# Side-chain replacements in a nanobody against a Chloroflexota acyltransferase

Target sequence: MPYSVSSTGRKTLFQNFCIILLAFRGWRAEVAAPLPKQCVIIGAPHTTWFDLILTWLLMGATGVRFRWISKAELFRPPLGWLLRALGGMPVLRGARANFVVQMVEKFAQYPDLRIAIVPEGTRQYIDHWKTGFYYIAMGAGVPVVLGYADYAKRRIGLGPIVMPTGDIDADFAVYRAFYANVTGAIPSRQGEIRHVRD

Starting nanobody sequence: EVQLVESGGGLVQPGGSLRLSCTASGMGFISILMGWYRQAPGNQRELAATIFKNGHPMYADSVKGRFTISRDKNTVYLQMNSLKPEDTAVYYCHLVARLASGRLGAYWGQGTQVTVSS

This is the structural model for those sequences.
Amino acid sequence: MPYSVSSTGRKTLFQNFCIILLAFRGWRAEVAAPLPKQCVIIGAPHTTWFDLILTWLLMGATGVRFRWISKAELFRPPLGWLLRALGGMPVLRGARANFVVQMVEKFAQYPDLRIAIVPEGTRQYIDHWKTGFYYIAMGAGVPVVLGYADYAKRRIGLGPIVMPTGDIDADFAVYRAFYANVTGAIPSRQGEIRHVRD
Amino acid sequence: EVQLVESGGGLVQPGGSLRLSCTASGMGFISILMGWYRQAPGNQRELAATIFKNGHPMYADSVKGRFTISRDKNTVYLQMNSLKPEDTAVYYCHLVARLASGRLGAYWGQGTQVTVSS
């Protein structure tokens, strides 16, 4: 009787489906290193709604789990139940400083928490990154994971794991170096990797 | 155990100023961020201002330009200028700290009343 399926066998079937679906469109999922139990994941460049679908396929293909943040309006039943099952986390728009403090507190509350944040804050071109992700990671004492969707190379993945140092200029230089060769779906919408003083 | 001691509240006329202070005391902690929340009767507690260990402040839109937050190690100050009746609330000191265990903890003061009345 061929039975002895490991405790991970179920995951393997769904995982293979996600890998095949990505591969059908020429995409490959990549995870550079095991993720910490607590981290802030940033995704850049983010220029299309299709990036969310790629994110879901990344989680399925790799088995990595994290929460992603979206507008509270999207979480109305019945779609809201599905989105939460896929890791969605509703947030109120416009809650700037309060959002940063609230997220830091969630890391105190939950020992296993990975939060994905889009630093550009929009799918259109802007001339700077929002810094909320940086202060969340610094306040919680957790690393930043550099996530990417590179449409030129058709790679979706989680790259380097970088601790914020408190020197935001130096830390952003590290982010610039990584994202220099990453291309979004609509390149004219990619923003400059710099910050603006709050 | 970490404790927060607040002071500086009171009654003031519109346009007046108050300065709140809060000191975190206890054994073996590093303050990561300190700040002030406020709660008016019938409303939810809302963040007014917070400041990180590196000195970077963040403000709610409703107080930006009128309130100034600053810190000296484990003491945080909130200078409230051009006070309006809408600023009437209980102000709570808030601390997020790294404990000696390496864990992150969040702490609240008992609150101090600020009343702006003509």

The target was a phospholipid/glycerol acyltransferase domain-containing protein from Chloroflexota. The site centred on two helical stretches, Arg96 to Ala108 and Tyr135 to Ala140, with adjoining loop and strand residues. It was largely nonpolar, with charges at target Arg96 and Glu105.

All structures and binding outcomes were computed, not measured. Residues are numbered sequentially along each chain, not by an antibody scheme.

## Methionine 58 to glutamate

Binder Met58, in CDR2, lay against target Ala97, Val100 and Tyr135. When it became glutamate, predicted binding went down. No reliable pose emerged, but in this sequence the lost nonpolar contact may have gone uncompensated. The starting sequence remained the working design.

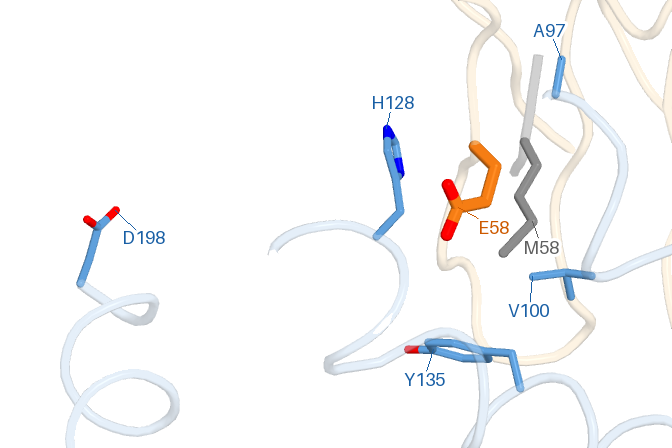
Methionine 58 to glutamate near target Ala97, Val100 and Tyr135, with the old side chain gray, the new one orange and target residues blue. Throughout, dashed lines are the polar contacts of just the one model drawn; the text goes by what most predictions agree on, which may be fewer bonds.

## Proline 57 to threonine

Binder Pro57, in CDR2, had no consistent target contact. With threonine there, recognition was predicted to continue essentially unaltered. Thr57 only grazed target Asp198, probably too lightly to matter, and was not kept.

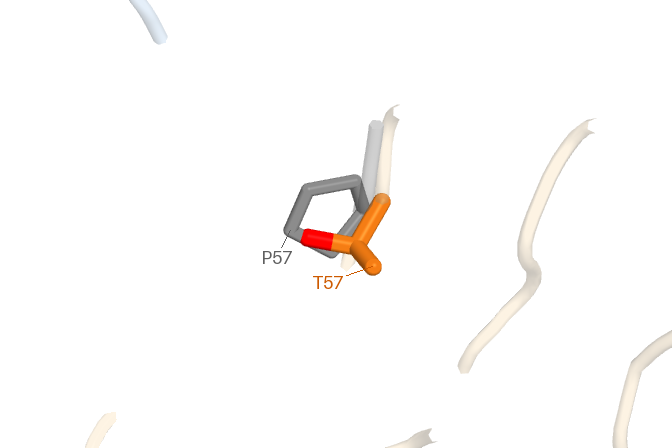
Proline 57 to threonine, with no target residue near enough to draw.

## Threonine 50 to arginine, asparagine 54 to isoleucine, leucine 104 to proline

In the binder, Thr50 touched target Val101, Asn54 touched target Met138, and Leu104 touched target Ala108 and Ala140. Per the model, binding after these replacements moved sharply downward. The variant could not be placed reliably and was dropped. A long charged side chain against valine, or proline distorting CDR3, could have been responsible, but neither was tested alone.

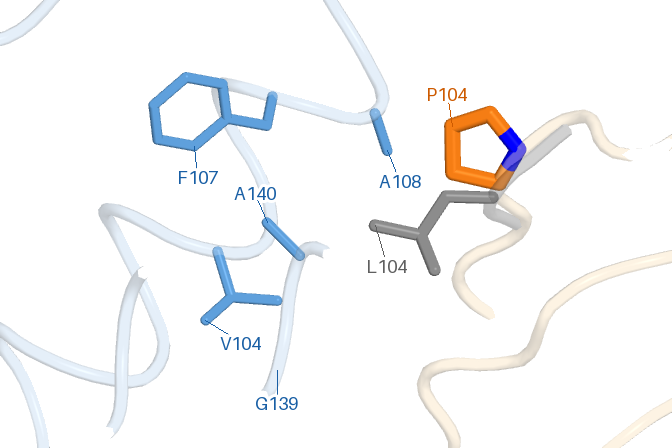
Leucine 104 to proline, overlaid on the earlier design's pose, near target Phe107, Ala108 and Ala140.

## Valine 96 to isoleucine

Binder Val96, in CDR3, only just reached target Val104 and Glu105. Isoleucine here improved predicted binding. Ile96 rested against both residues, suggesting that its extra carbon filled a small gap while preserving the branched shape. This variant became the working design.

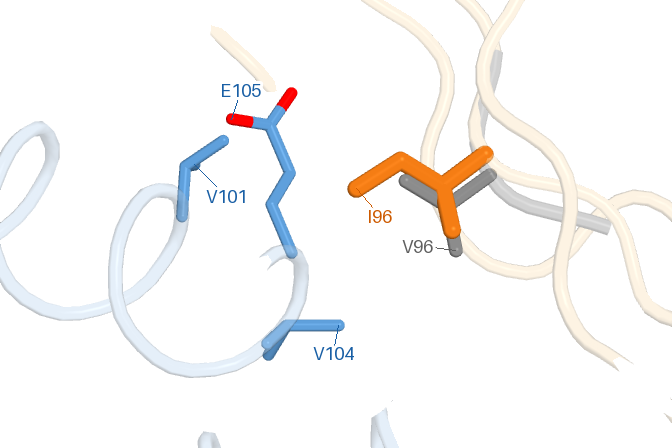
Valine 96 to isoleucine beside target Val101, Val104 and Glu105.

## Methionine 58 to tyrosine, tyrosine 59 to threonine, arginine 98 to histidine

Binder Met58 contacted target Ala97, Val100 and Tyr135, while binder Tyr59 brushed target Ala97. Binder Arg98, in CDR3, hydrogen-bonded to the backbone of target Ala140. The triple variant was expected to bind far less avidly than the working design. It gave no dependable pose and was discarded. Histidine may have been too short to preserve the backbone bond, although the other replacements could also have contributed.

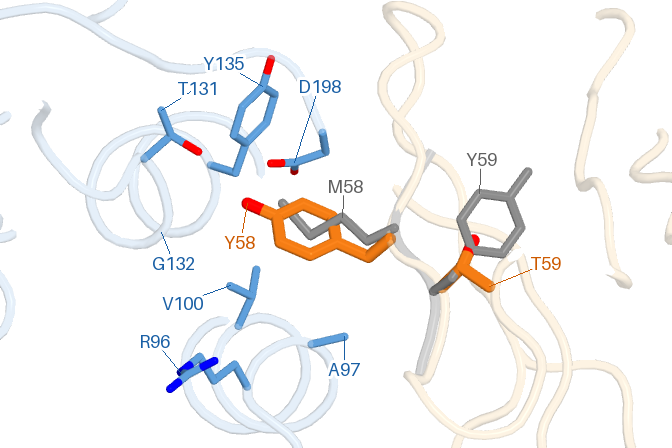
Methionine 58 to tyrosine and tyrosine 59 to threonine near target Arg96, Ala97, Val100 and Tyr135.

## Glycine 28 to aspartate, isoleucine 32 to tyrosine, methionine 58 to glutamate

In the binder's CDR1, Gly28 had no lasting contact and Ile32 lay on target Gly139. Binder Met58 still met target Ala97, Val100 and Tyr135. Relative to the working design, these replacements were predicted to favor complex formation strongly, and all three were carried forward.

Binder Glu58 formed a salt bridge with target Arg96 and touched target Ala97. Binder Tyr32 lay on target Gly141, where the absence of a side chain can let a ring approach the backbone, while Asp28 remained unengaged. Binder Asn54 gained a hydrogen bond to the backbone of target Gly166, whereas binder Leu47 and Ile96 lost contact with target Asn98 and Glu105, respectively.

Glutamate 58 alone had lowered predicted binding in the starting sequence, so its salt bridge may have depended on the other changes, including Ile96. No single replacement could be credited.

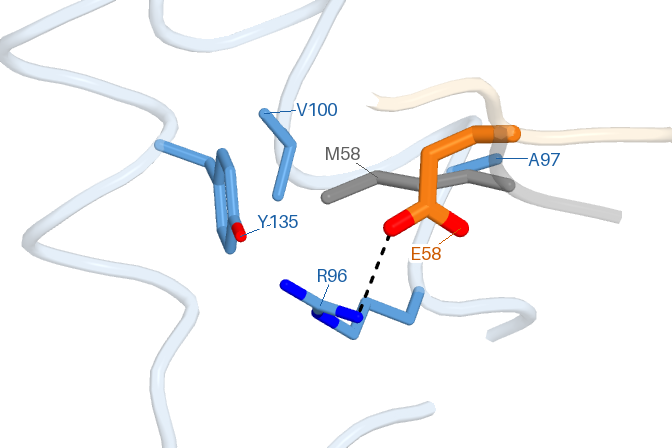
Methionine 58 to glutamate with target Arg96, Ala97, Val100 and Tyr135.

## Tyrosine 32 to phenylalanine, leucine 33 to proline, tyrosine 59 to aspartate

Binder Tyr32 covered target Gly141, binder Leu33 met target Val101 and Val104, and binder Tyr59 had no stable partner. With all three replaced, predicted binding fell. Phe32 made no consistent contact, Pro33 touched target Gly139 instead of the valines, and Asp59 skimmed target Ala97. Poorer CDR1 packing was a plausible cause, and the variant was set aside.

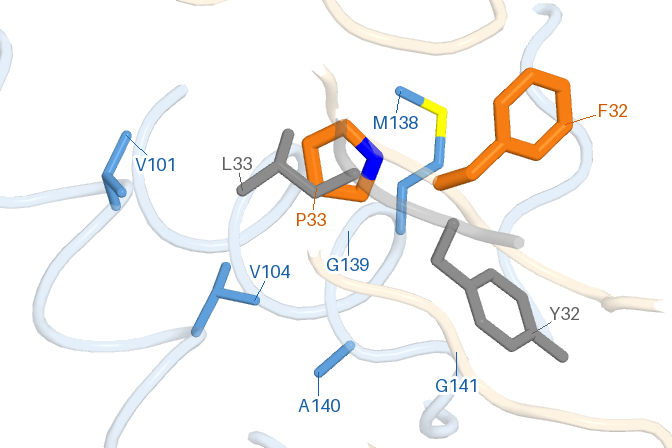
Tyrosine 32 to phenylalanine and leucine 33 to proline near target Val101, Val104, Gly139 and Gly141.

## Histidine 94 to asparagine

Binder His94, in CDR3, hydrogen-bonded to target Glu105. With asparagine in its place, modelled recognition continued much as before. Asn94 had no steady partner, and binder Leu47 took over from Leu33 in touching target Val101. The hydrogen bond appeared dispensable, perhaps because water could satisfy the glutamate instead. The working design kept His94.

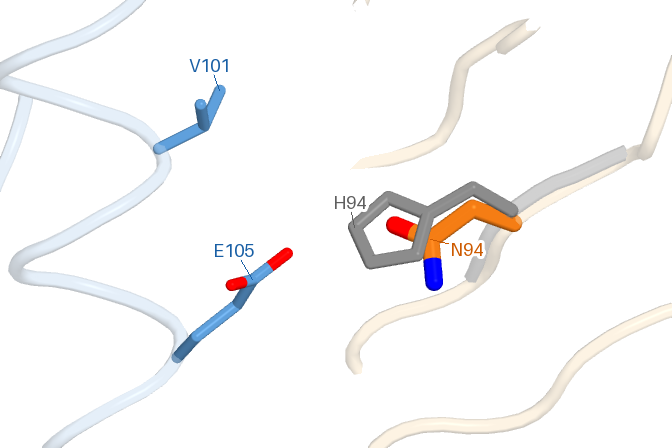
Histidine 94 to asparagine beside target Val101 and Glu105.

## Arginine 98 to glutamate

In the working design, binder Arg98 hydrogen-bonded to target Gln38 and the backbone of target Ala140 and Gly141. According to the model, binding dropped steeply with glutamate. Glu98 held no target contact, and new packing by binder Tyr32, Tyr37 and Leu47 did not compensate. Arginine can donate hydrogen bonds to backbone carbonyls, whereas the shorter, negatively charged glutamate cannot, which probably explained the loss. Arg98 was retained.

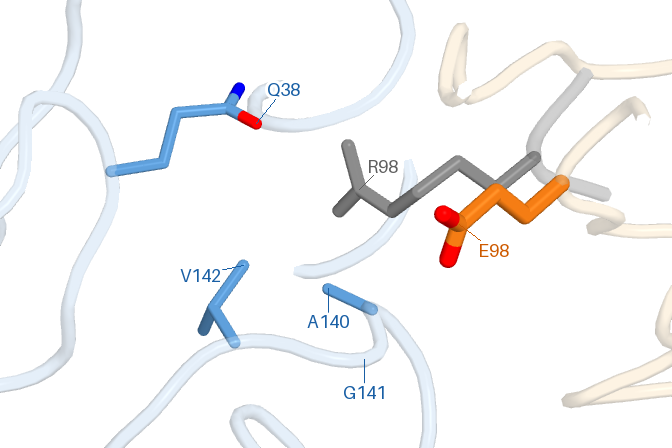
Arginine 98 to glutamate with target Gln38, Ala140, Gly141 and Val142.

## Histidine 56 to arginine

Binder His56, in CDR2, leaned on target Tyr135. Arginine here tended to leave predicted binding alone. Arg56 preserved that contact but brought its positive charge near target Arg96. The retained packing may have mattered more than the repulsion. The replacement was not adopted.

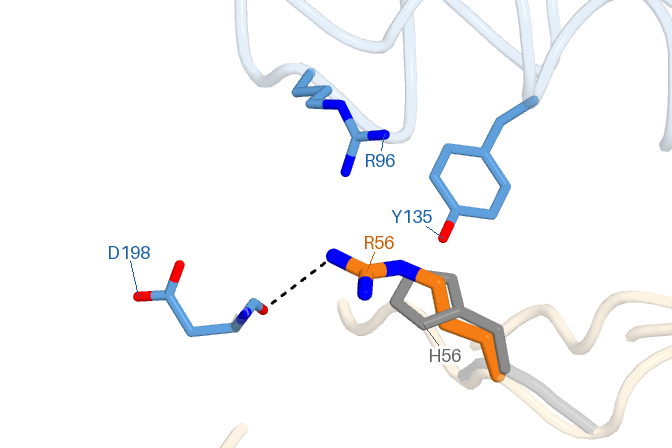
Histidine 56 to arginine near target Arg96, Tyr135 and Asp198.

## Tyrosine 59 to asparagine, isoleucine 96 to methionine, glycine 105 to aspartate

Binder Tyr59 lacked a regular contact, binder Ile96 touched target Val104, and binder Gly105 grazed target Ala108. This variant was expected to bind about as well as the working design. Met96 reached target Val104 and Glu105, while Asn59 and Asp105 stayed peripheral. Hydrogen bonds from binder His94 to target Glu105 and from binder Arg98 to target Gly141 disappeared, possibly offset by the added packing. The working design was unchanged.

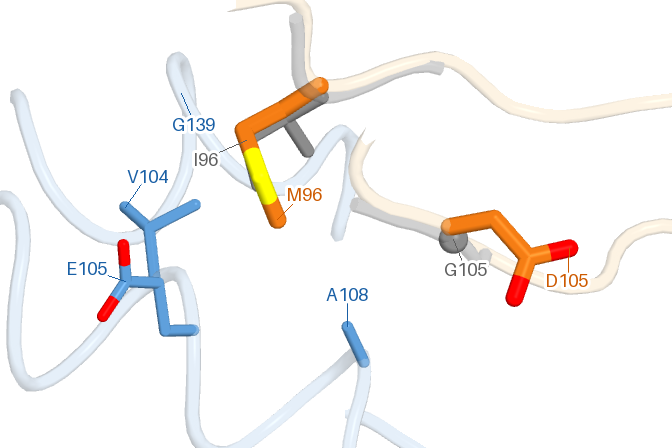
Isoleucine 96 to methionine and glycine 105 to aspartate near target Val104, Glu105 and Ala108.

## Alanine 106 to leucine

Binder Ala106, in CDR3, made glancing contact with target Ala108. In the prediction, leucine seemed to leave complex formation unaffected. Despite some added packing elsewhere, Leu106 engaged that alanine no more closely, suggesting that its bulk lay outside the interface. It was not carried forward.

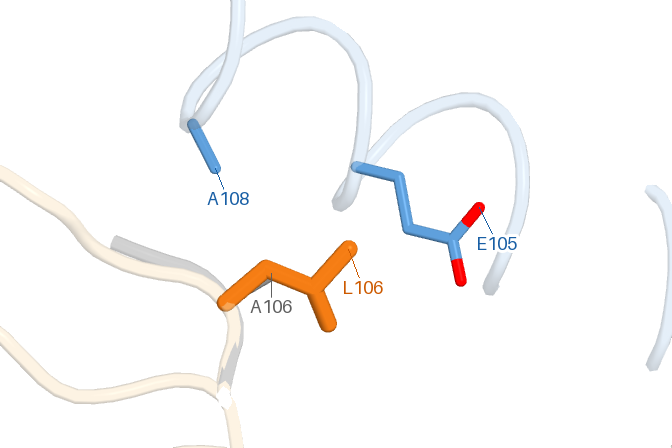
Alanine 106 to leucine beside target Glu105 and Ala108.

## Tyrosine 32 to histidine, leucine 33 to arginine, asparagine 54 to glycine

Binder Tyr32 sat on target Gly141, and binder Leu33 on target Val101 and Val104. Binder Asn54 touched target Met138 and hydrogen-bonded to the backbone of target Gly166. When all three were replaced, predicted binding went far down.

The nanobody shifted on the site. His32 spanned target Gly139 to Gly141, Arg33 retained only target Val101, and Gly54 lost contact. The salt bridge from binder Glu58 also vanished, as did packing by binder Leu47 and Thr50. Charge beside the valines and removal of the asparagine's hydrogen bond were both plausible causes. The variant was dropped.

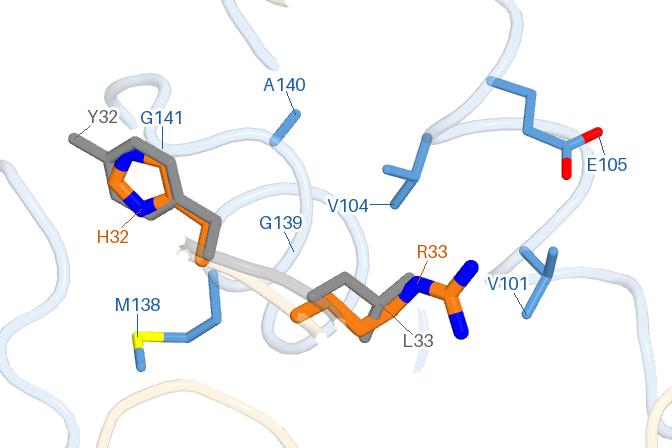
Tyrosine 32 to histidine and leucine 33 to arginine near target Val101, Val104 and Gly139 to Gly141.

## Leucine 33 to methionine

Binder Leu33 rested against target Val101 and Val104. With methionine substituted, recognition was predicted to remain about the same. Met33 kept both contacts and added target Gly139, consistent with either nonpolar side chain suiting this patch. Leucine stayed in the working design.

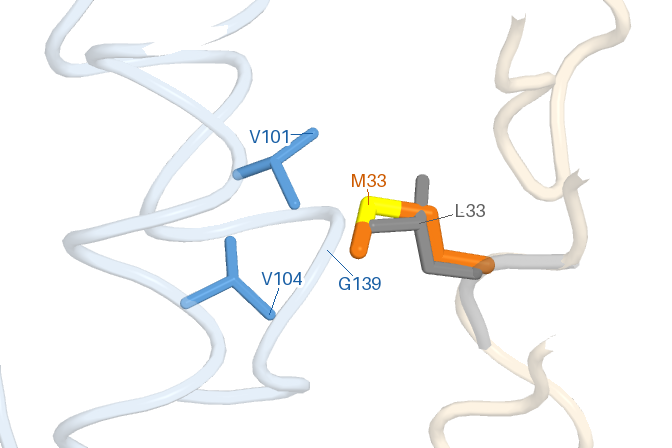
Leucine 33 to methionine with target Val101, Val104 and Gly139.

## Tyrosine 59 to methionine

Binder Tyr59, in CDR2, had no persistent target contact. Per the model, binding with methionine moved neither up nor down appreciably. Met59 merely brushed target Ala97, probably too peripheral a contact to help, and was not kept.

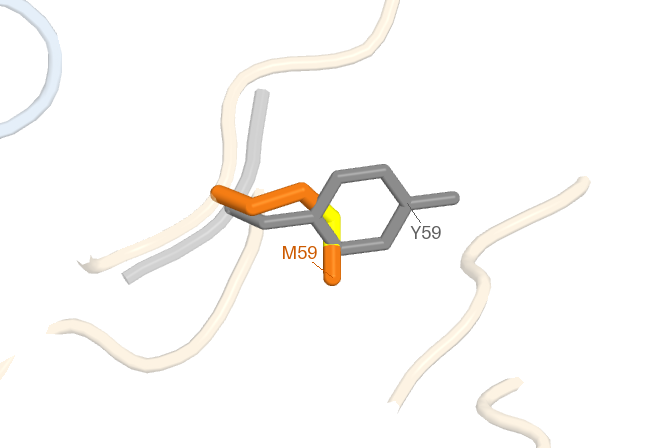
Tyrosine 59 to methionine, with no target residue close enough to show.

## Asparagine 54 to tyrosine, histidine 56 to tryptophan, leucine 104 to tyrosine

Binder Asn54 touched target Met138 and hydrogen-bonded to target Gly166, and binder His56 met target Tyr135. Binder Leu104 lay among target Phe107, Ala108 and Ala140. Together, the three aromatic replacements greatly worsened predicted binding. No trustworthy pose was available to explain why, although the larger rings may have crowded the interface. None was adopted.

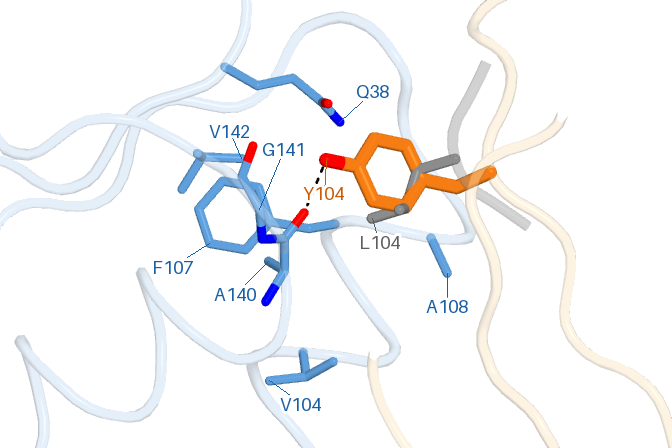
Leucine 104 to tyrosine near target Val104, Phe107, Ala108 and Ala140.

## The final design

The best design combined valine 96 to isoleucine with glycine 28 to aspartate, isoleucine 32 to tyrosine and methionine 58 to glutamate. Its predicted binding was far better than that of the starting nanobody, and its interface was modelled with confidence.

Final sequence: EVQLVESGGGLVQPGGSLRLSCTASGMDFISYLMGWYRQAPGNQRELAATIFKNGHPEYADSVKGRFTISRDKNTVYLQMNSLKPEDTAVYYCHLIARLASGRLGAYWGQGTQVTVSS

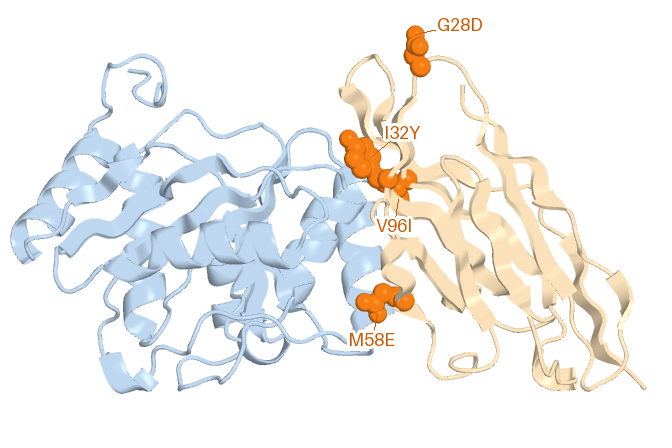
The whole final complex, with the target pale blue, the binder pale orange and side chains that differ from the start as orange spheres.

## What the target wants from a binder

The predictions favored nonpolar packing on the helices, flanked by polar anchors. The clearest anchor was binder Arg98, a long hydrogen-bond donor to target Gln38 and the backbone of target Ala140 and Gly141. Binder Glu58 facing target Arg96 and binder Tyr32 over target Gly141 were favored as part of a combination, with binder Asn54 reaching the backbone of target Gly166.

Over target Val101 and Val104, the predictions favored medium-sized nonpolar side chains: leucine or methionine at binder position 33, and isoleucine over valine at 96. Binder Leu104 covered target Phe107, Ala108 and Ala140. Binder Phe52 lay against target Val100, Tyr135, Met138 and Gly139, but its importance was never tested. Single replacements at binder positions 56, 57, 59, 94 and 106 made little difference.

The predictions argued most directly against glutamate at binder position 98, and against glutamate 58 alone in the starting sequence. They also disfavored combinations that placed arginine at binder position 33 or 50, proline at 33 or 104, or larger aromatic rings at 54, 56, 58 or 104, as well as every combination that removed Asn54, although the individual costs of those replacements remained unresolved.